# Shaping a minibinder for a RelE/ParE family toxin

Our target was a RelE/ParE family toxin from a type II toxin-antitoxin system of Bacillota, possibly a single domain of the protein. The site was a mostly helical surface with a strand along one edge.

Target sequence: MYDRNVIWSPVVREKLIHFRTERYTPEETLDFISNFIIETEDLLKNRIIGKTYTEEFGKYKGITRVVIKRFRVYYKVIENDVVILAILFPGEK

Starting binder, 70 residues: MLNKDFAKFLEEKKKKKKSLFALQVEKYEKDPEELEKIFKKNSEGLQIIYDMFLKILKEEEEKKKKKKKK

Predicted complex (target, then binder):
Amino acid sequence: MYDRNVIWSPVVREKLIHFRTERYTPEETLDFISNFIIETEDLLKNRIIGKTYTEEFGKYKGITRVVIKRFRVYYKVIENDVVILAILFPGEK
Amino acid sequence: MLNKDFAKFLEEKKKKKKSLFALQVEKYEKDPEELEKIFKKNSEGLQIIYDMFLKILKEEEEKKKKKKKK
């Protein structure tokens, strides 16, 4: 009732689970991704969100973009659910 | 499928950050079945973290097997 449900799409879930980098050990990578996931759910669940932009036109109409820990997070609010549809890692494009 | 290594990982996360996540883990740490229910009902993020943790463990075991073959 007071908290939103945060739902991670399968594409995003797979992208996070398989993320690896030469700059971090696997343990450091898990810590990095864990911190991102925890903060994202905390902010989106409790509506503590900074500046956002919601697409007004095109095929992404209604999808909101926000930056969290340098990740670009794309989500849509449907009733009490916040559905995370896509993410971009820091520096990705 | 909570195990001892994942419990240690969660304890370290609690020490570094006190958040809604840490309070939820602390509340249900004693009861693995209750924690699994929370994963399914209230936090898909915890499930992703657990699945990533398991996958990293599997990858490291495969590395050890390849080193031993040589």

The target offered hydrophobic side chains, including W8, L16, I17, L30, I33, I37 and I38, among charged ones such as R13, R20, E27, D31 and E41. The starting binder met them mainly with its fourth helix. All structures and binding effects here were computed, and only experiments could confirm them.

## Round 1

We began with M1→G/M52→L in the binder, which was computed to be strongly favorable and became the current lead. In the fourth helix, L52 kept methionine's contacts with target I17, L30 and I33 but gave up T29. G1, at the tip of the chain, only grazed target K45.

Elsewhere, binder F6, S19 and L20 gained contacts with target I38, E27 and L30 respectively, while binder F9 and K13 lost some of theirs. Leucine may have suited this hydrophobic patch better than flexible methionine, but the two edits were not separated.

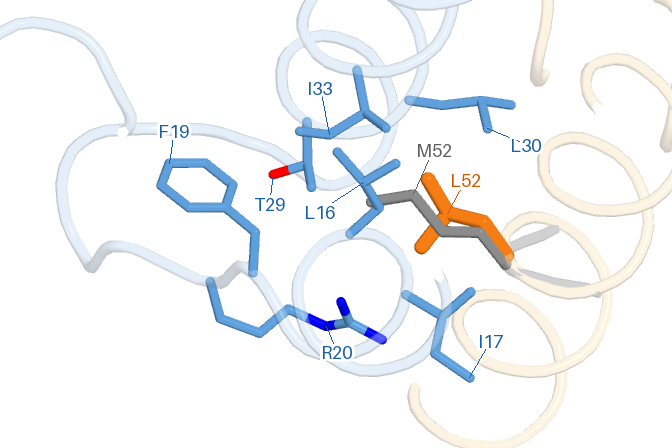
Binder edit M52→L near target I17, L30 and I33, with the old side chain in gray, the new one in orange and target residues in blue. Here and below, any dashes link polar atoms that lie close in one sampled model; the description keeps to bonds found in a majority of the models.

## Round 2

D51→E/I56→L/K70→Q was computed to be favorable, and all three edits joined the current lead. In the fourth helix, the longer E51 rested against target I17, which aspartate had only brushed. L56 kept target P26, T29 and L30 and added R20, although binder K55 lost target H18. The terminal Q70 made no lasting contact. Better reach at 51 and 56 was a plausible explanation, with neither edit tested alone.

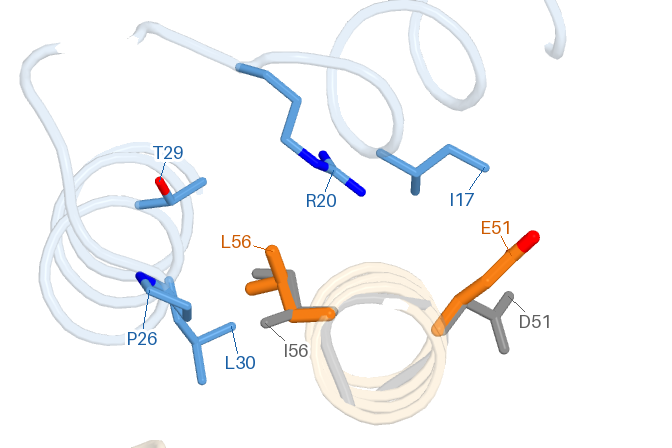
Binder edits I56→L and D51→E with target I17, R20, P26, T29 and L30.

## Round 3

Next came F21→L/A22→E, computed to be strongly unfavorable. In the second helix, F21 had lain against target P26, E27 and L30, whereas leucine held none of them. E22 lost alanine's light touch on target E27. The binder shifted, and its F6, S19 and L20 contacts disappeared. Losing the broad ring could explain this, as could placing an acid near E27.

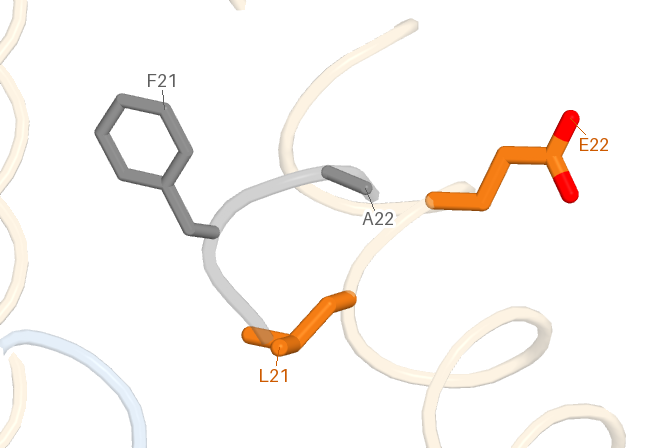
Binder edits F21→L and A22→E, with the old binder laid onto the new pose and no target residue close enough to draw.

## Round 4

For L20→Y/G45→A/I49→L, the computed effect was highly unfavorable. Y20 kept target L30, added S34 and made a backbone hydrogen bond with D31, while L49 traded target I38 for I33. Near the start of the fourth helix, A45 lost glycine's backbone hydrogen bond to target E41, and binder S43 lost its bond to E41 too. Even a methyl group may have crowded that close approach, and new contacts elsewhere did not compensate.

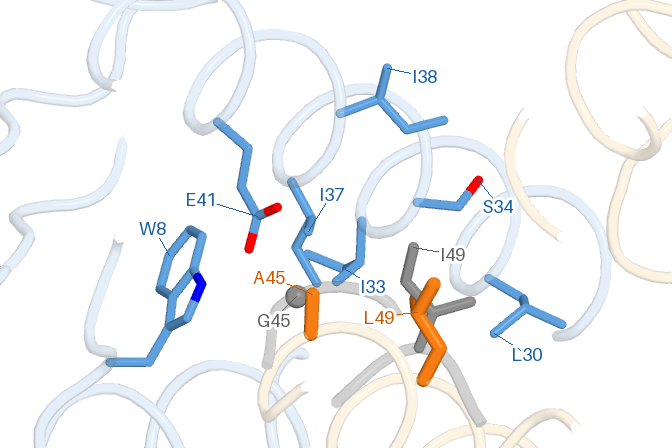
Binder edits I49→L and G45→A with target W8, S34, I37, I38 and E41.

## Round 5

E44→K/I49→T/L56→Y was computed to be very unfavorable. E44 had lain against target I7, hydrogen-bonded to the W8 backbone and formed a salt bridge with R13. Lysine, with the opposite charge, kept only glancing contacts. The smaller, polar T49 retained target S34 but lost I37 and I38. Y56 added a hydrogen bond to target R20, apparently too little to offset those losses.

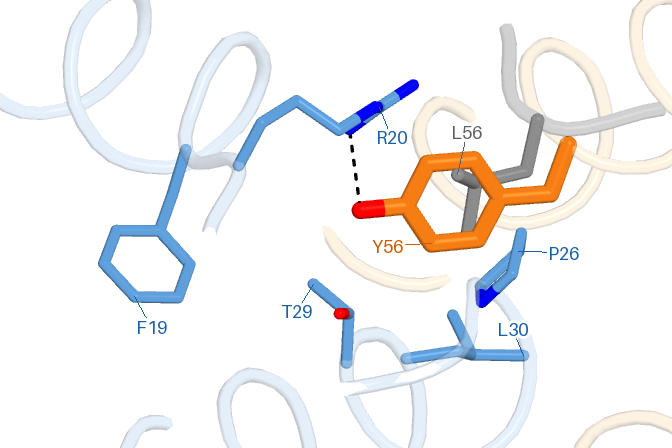
Binder edit L56→Y with target R20, P26, T29 and L30.

## Round 6

The combination F6→M/I48→M/K55→H came out as unfavorable in the computation. In the first helix, M6 lost the ring's contact with target I38. M48 stayed against target W8, R13 and I37 but no longer met L16, while H55 preserved the contact with target I17. Either methionine might have loosened the hydrophobic fit.

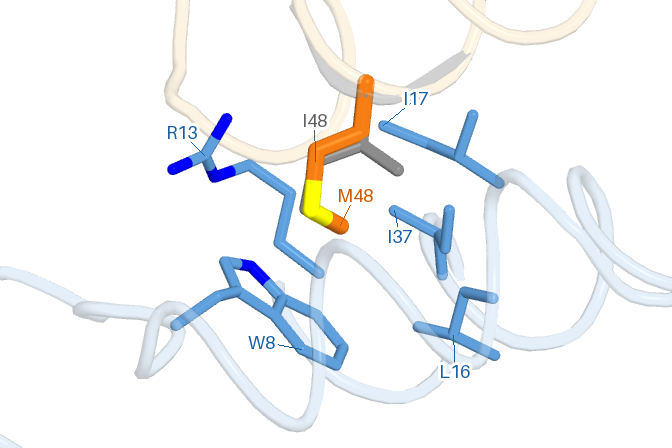
Binder edit I48→M with target W8, R13, L16, I17 and I37.

## Round 7

With N3→S/G45→P, we saw a large, unfavorable computed change. Position 3 had no stable contact before or after. P45 leaned against target E41, but proline has no backbone NH to donate, and the hydrogen bond vanished. Binder S43 also lost E41, and binder E44 lost target I7. As with alanine, a side chain at 45 seemed to disturb its neighbors.

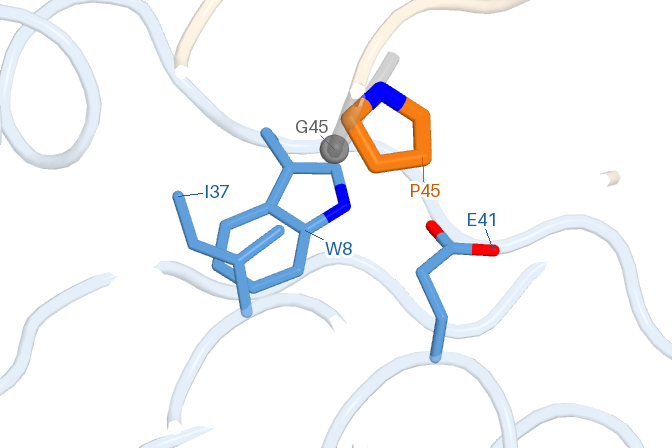
Binder edit G45→P with target W8, I37 and E41.

## Round 8

Q24→H/I48→V was computed to be markedly unfavorable. In the second helix, H24 made fuller contact with target L30 than glutamine had. V48, one carbon shorter than isoleucine, retained target R13, L16 and I37 but lost W8. An underfilled space beside that tryptophan was a reasonable inference, though histidine could have contributed.

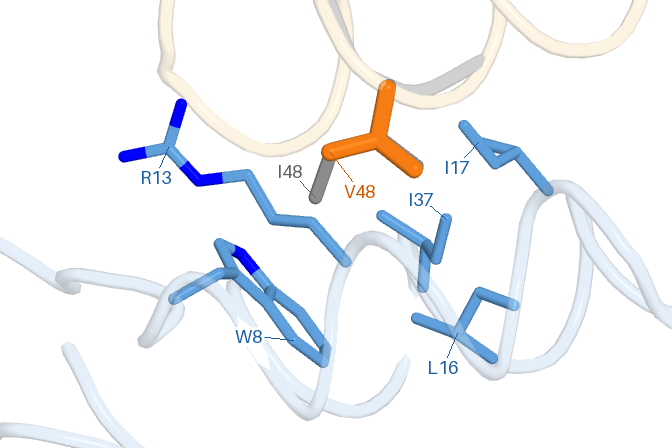
Binder edit I48→V with target W8, R13, L16, I17 and I37.

## Round 9

Computation rated E51→Y/K55→L/E59→I as strongly unfavorable. Y51 only skimmed target I17, L55 kept that contact, and I59 could not replace glutamate's salt bridge with target R20. Binder F9 and K13 regained their original contacts as F6, S19 and L20 lost theirs. Hydrophobic replacements seemed a poor exchange for charges along this side of the fourth helix.

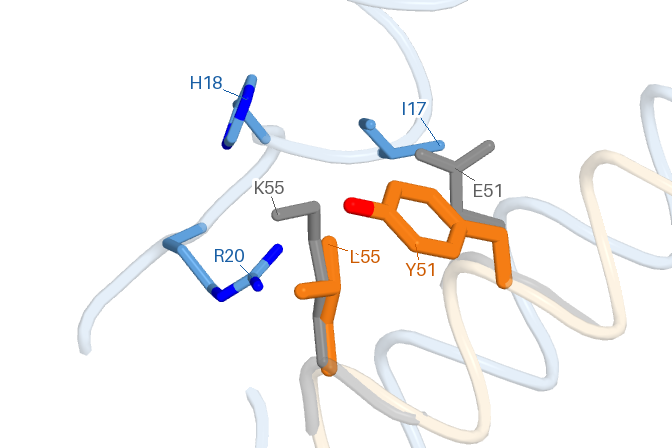
Binder edits K55→L and E51→Y with target I17, H18 and R20.

## Round 10

The pair F21→L/E60→V was computed to be very unfavorable. Leucine again lost phenylalanine's contacts with target P26, E27 and L30, and binder F6 lost target I38. Late in the fourth helix, V60 met target P26 just as glutamate had. With no edit at 22 this time, suspicion fell on the missing ring.

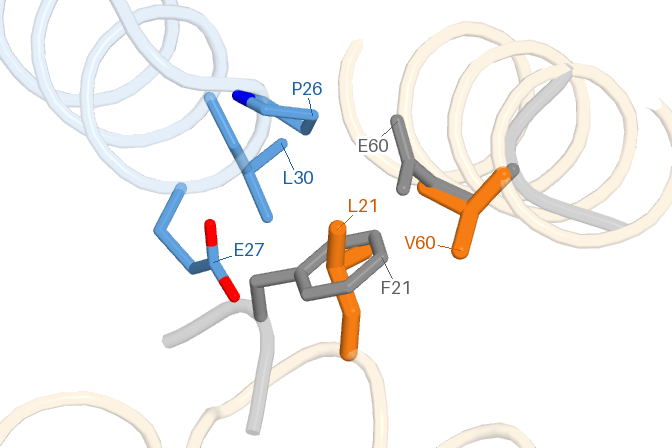
Binder edits F21→L and E60→V with target P26, E27 and L30.

## Round 11

E44→W/I48→Q/L56→S had a severely unfavorable computed effect. The complex could not be placed reliably, so there were no new contacts to interpret. The edits removed the acid paired with target R13 and put polar groups where hydrophobic side chains had met target W8 and L30. Any of these could have mattered.

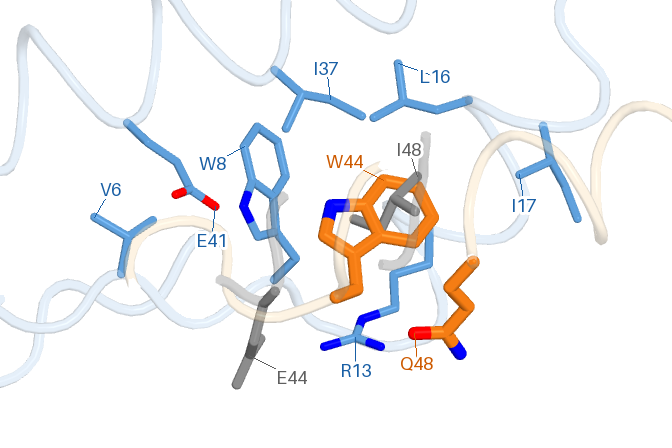
Binder edits E44→W and I48→Q with target W8, R13, L16, I37 and E41.

## Round 12

We then came to F21→I/I48→M/E59→V, computed to be highly unfavorable. No dependable binding arrangement emerged. The current lead had used these positions to cover target P26, fill the space by W8 and L16, and pair with R20. Disturbing those separate regions together may have left too little to hold the binder in place.

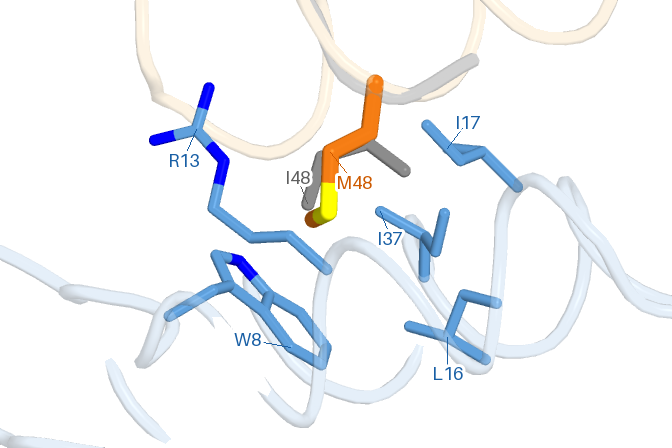
Binder edit I48→M with target W8, R13, L16, I17 and I37.

## Round 13

K8→E/E60→V was computed to be about neutral, and the current lead stayed. Position 8, in the first helix, had no lasting target contact with either charge, and V60 preserved the contact with target P26. This tolerance of valine pointed to F21→L as the likely cause of the loss in round 10.

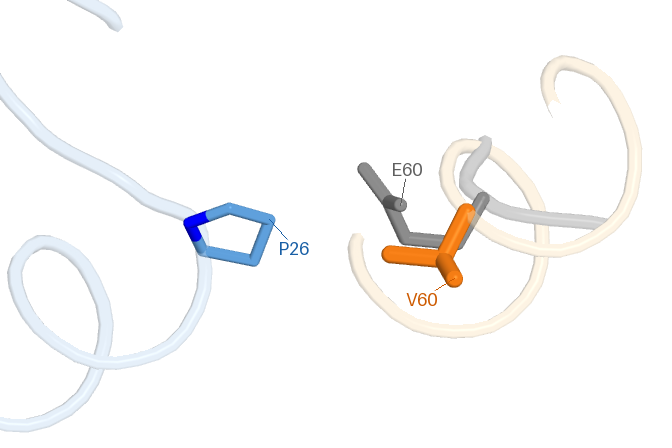
Binder edit E60→V beside target P26.

## Round 14

For E44→L/E59→Y, the computed result was strongly unfavorable. L44 kept target I7 but lost the W8 backbone hydrogen bond and the R13 salt bridge. Y59 lay against target P26 instead of pairing with R20. The binder moved, shedding its F6, S19 and L20 contacts. The two glutamates had probably helped fix the fourth helix in position.

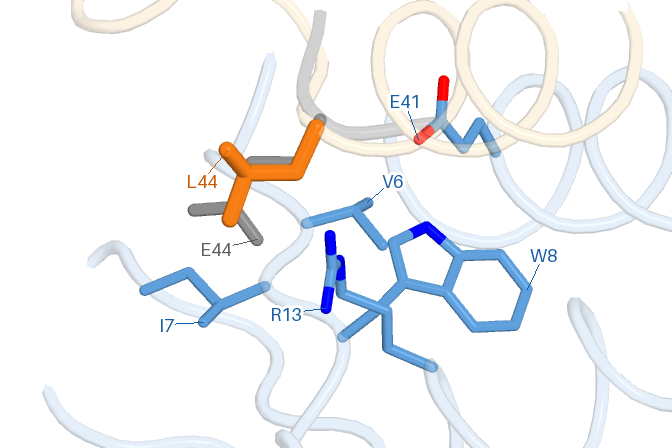
Binder edit E44→L with target V6, I7, W8, R13 and E41.

## Round 15

G45→F/E51→D/F53→K was computed to be heavily unfavorable, and the predicted arrangement was too uncertain to read. Previously, G45 had bonded to target E41, E51 had met I17, and F53 had covered L30. A bulky ring at the tight glycine position and a charge beside L30 were both plausible problems.

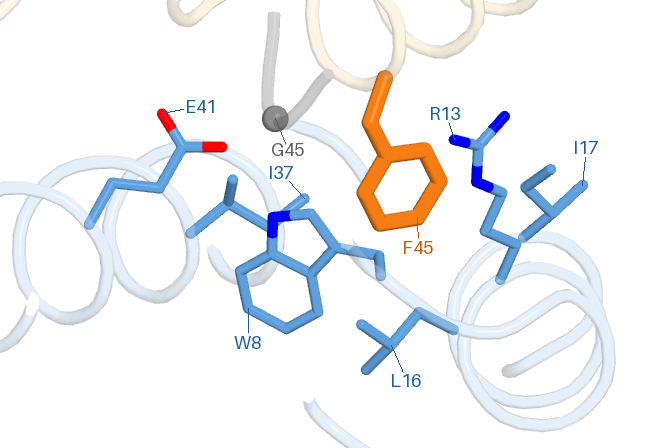
Binder edit G45→F with target W8, R13, I37 and E41.

## Round 16

The edits Q24→M/Y28→H made essentially no computed difference and were not kept. M24 brushed target L30 as lightly as glutamine had, and neither residue at 28 engaged the target steadily. This stretch of the second helix appeared to be peripheral.

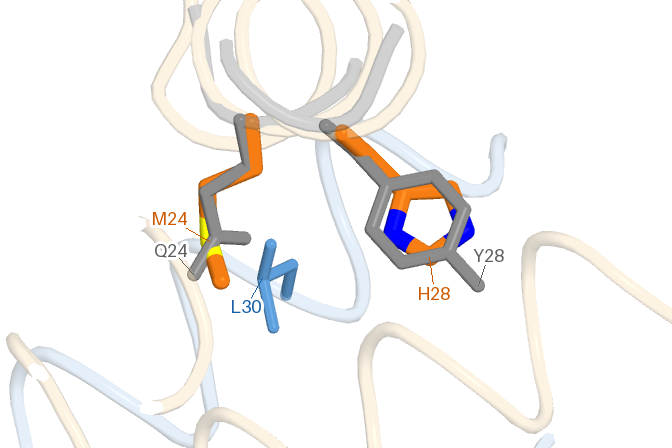
Binder edits Q24→M and Y28→H with target L30.

## Round 17

L20→A/L52→A/E60→D was computed to be deeply unfavorable. A20 lost target L30, though it made a backbone hydrogen bond with D31. A52 kept target I33 but no longer reached I17 or L30, and D60 lost P26. Binder K13 regained its salt bridge with target D31, while binder I49 lost I38. The shorter side chains probably left hydrophobic surface uncovered.

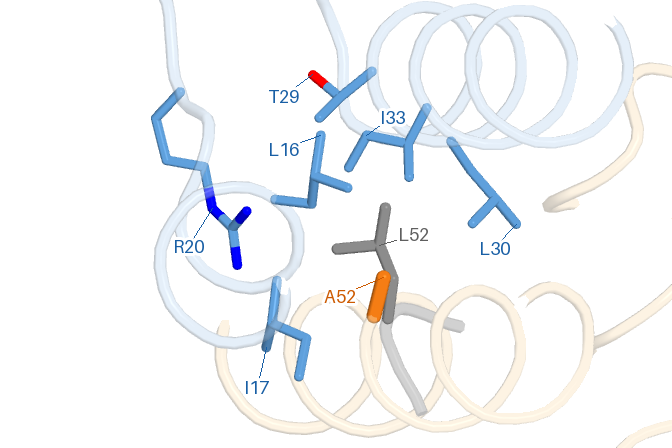
Binder edit L52→A with target I17, L30 and I33.

## Round 18

With E51→K/L52→T, the computed outcome was very unfavorable. K51 still met target I17 but brought a positive charge close to R13. T52 kept target I17 and L30 while losing I33, and binder I49 again lost target I38. Charge repulsion and a small polar residue in a hydrophobic patch could each have contributed.

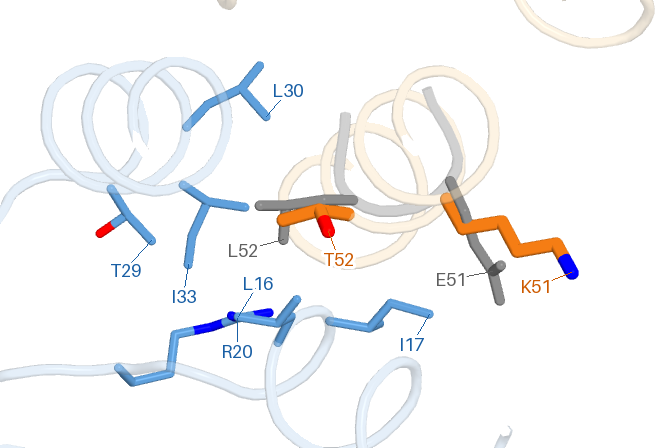
Binder edits L52→T and E51→K with target L16, I17, L30 and I33.

## Round 19

F21→M/I48→T/F53→M was computed to be strongly unfavorable. M21 held none of the ring's contacts, and T48 lost target W8 and L16, while M53 still met L30. The binder shifted, losing its S19 and L20 contacts and the salt bridge from its E44 to target R13. Poorer filling at 21 and 48 fitted the earlier rounds.

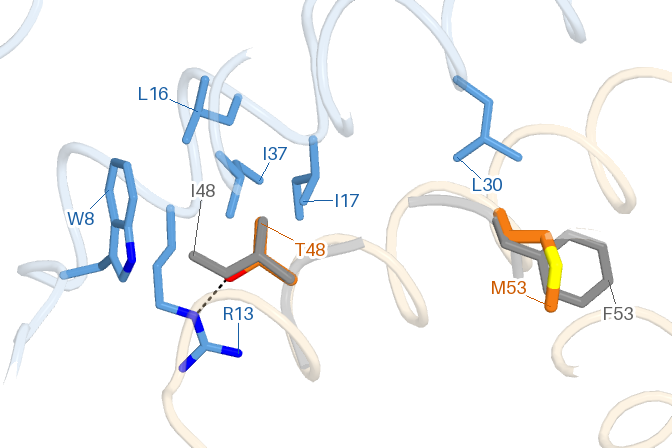
Binder edits I48→T and F53→M with target W8, R13, L16, L30 and I37.

## What the predictions favored

The best design came from round 2 and carried M1→G/D51→E/M52→L/I56→L/K70→Q. It was computed to be far more favorable than the start, with a confidently predicted interface.

Final sequence: GLNKDFAKFLEEKKKKKKSLFALQVEKYEKDPEELEKIFKKNSEGLQIIYELFLKLLKEEEEKKKKKKKQ

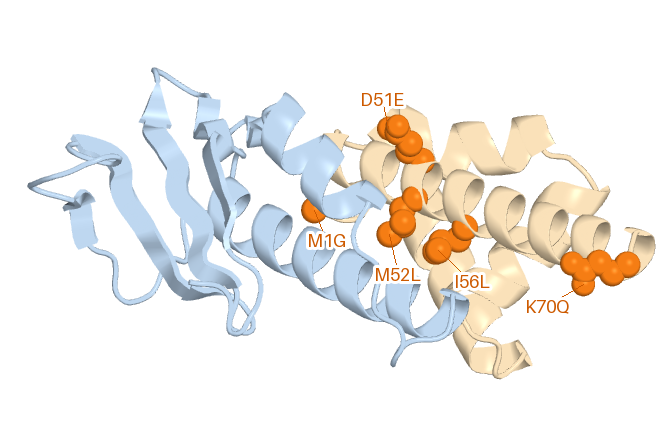
The final complex, with the target in pale blue, the binder in pale orange and side chains that differ from the start as orange spheres.

Most edits came in groups, so preferences at single positions remained inferences. The predictions favored a well-filled hydrophobic face on the binder's fourth helix: I48 against target W8, L16 and I37, I49 against I37 and I38, L52 against I17, L30 and I33, and L56 against P26 and L30. Binder L20 and F53 also covered target L30, and binder F6 met target I38. The best-supported preference was for phenylalanine at binder position 21, across target P26, E27 and L30.

Around that core, the predictions favored binder glutamates at 44 for target R13 and the W8 backbone, at 59 for R20, and at 51 beside I17. Glycine at 45 let the binder's backbone bond to target E41, with binder S43 alongside. Binder positions 8, 24, 28 and 60 tolerated at least one substitution.

The changes to avoid, by these predictions, were adding a side chain at 45, losing the ring at 21, removing the acids facing the target's arginines, placing positive charge near target R13, and putting smaller or polar residues in the hydrophobic core.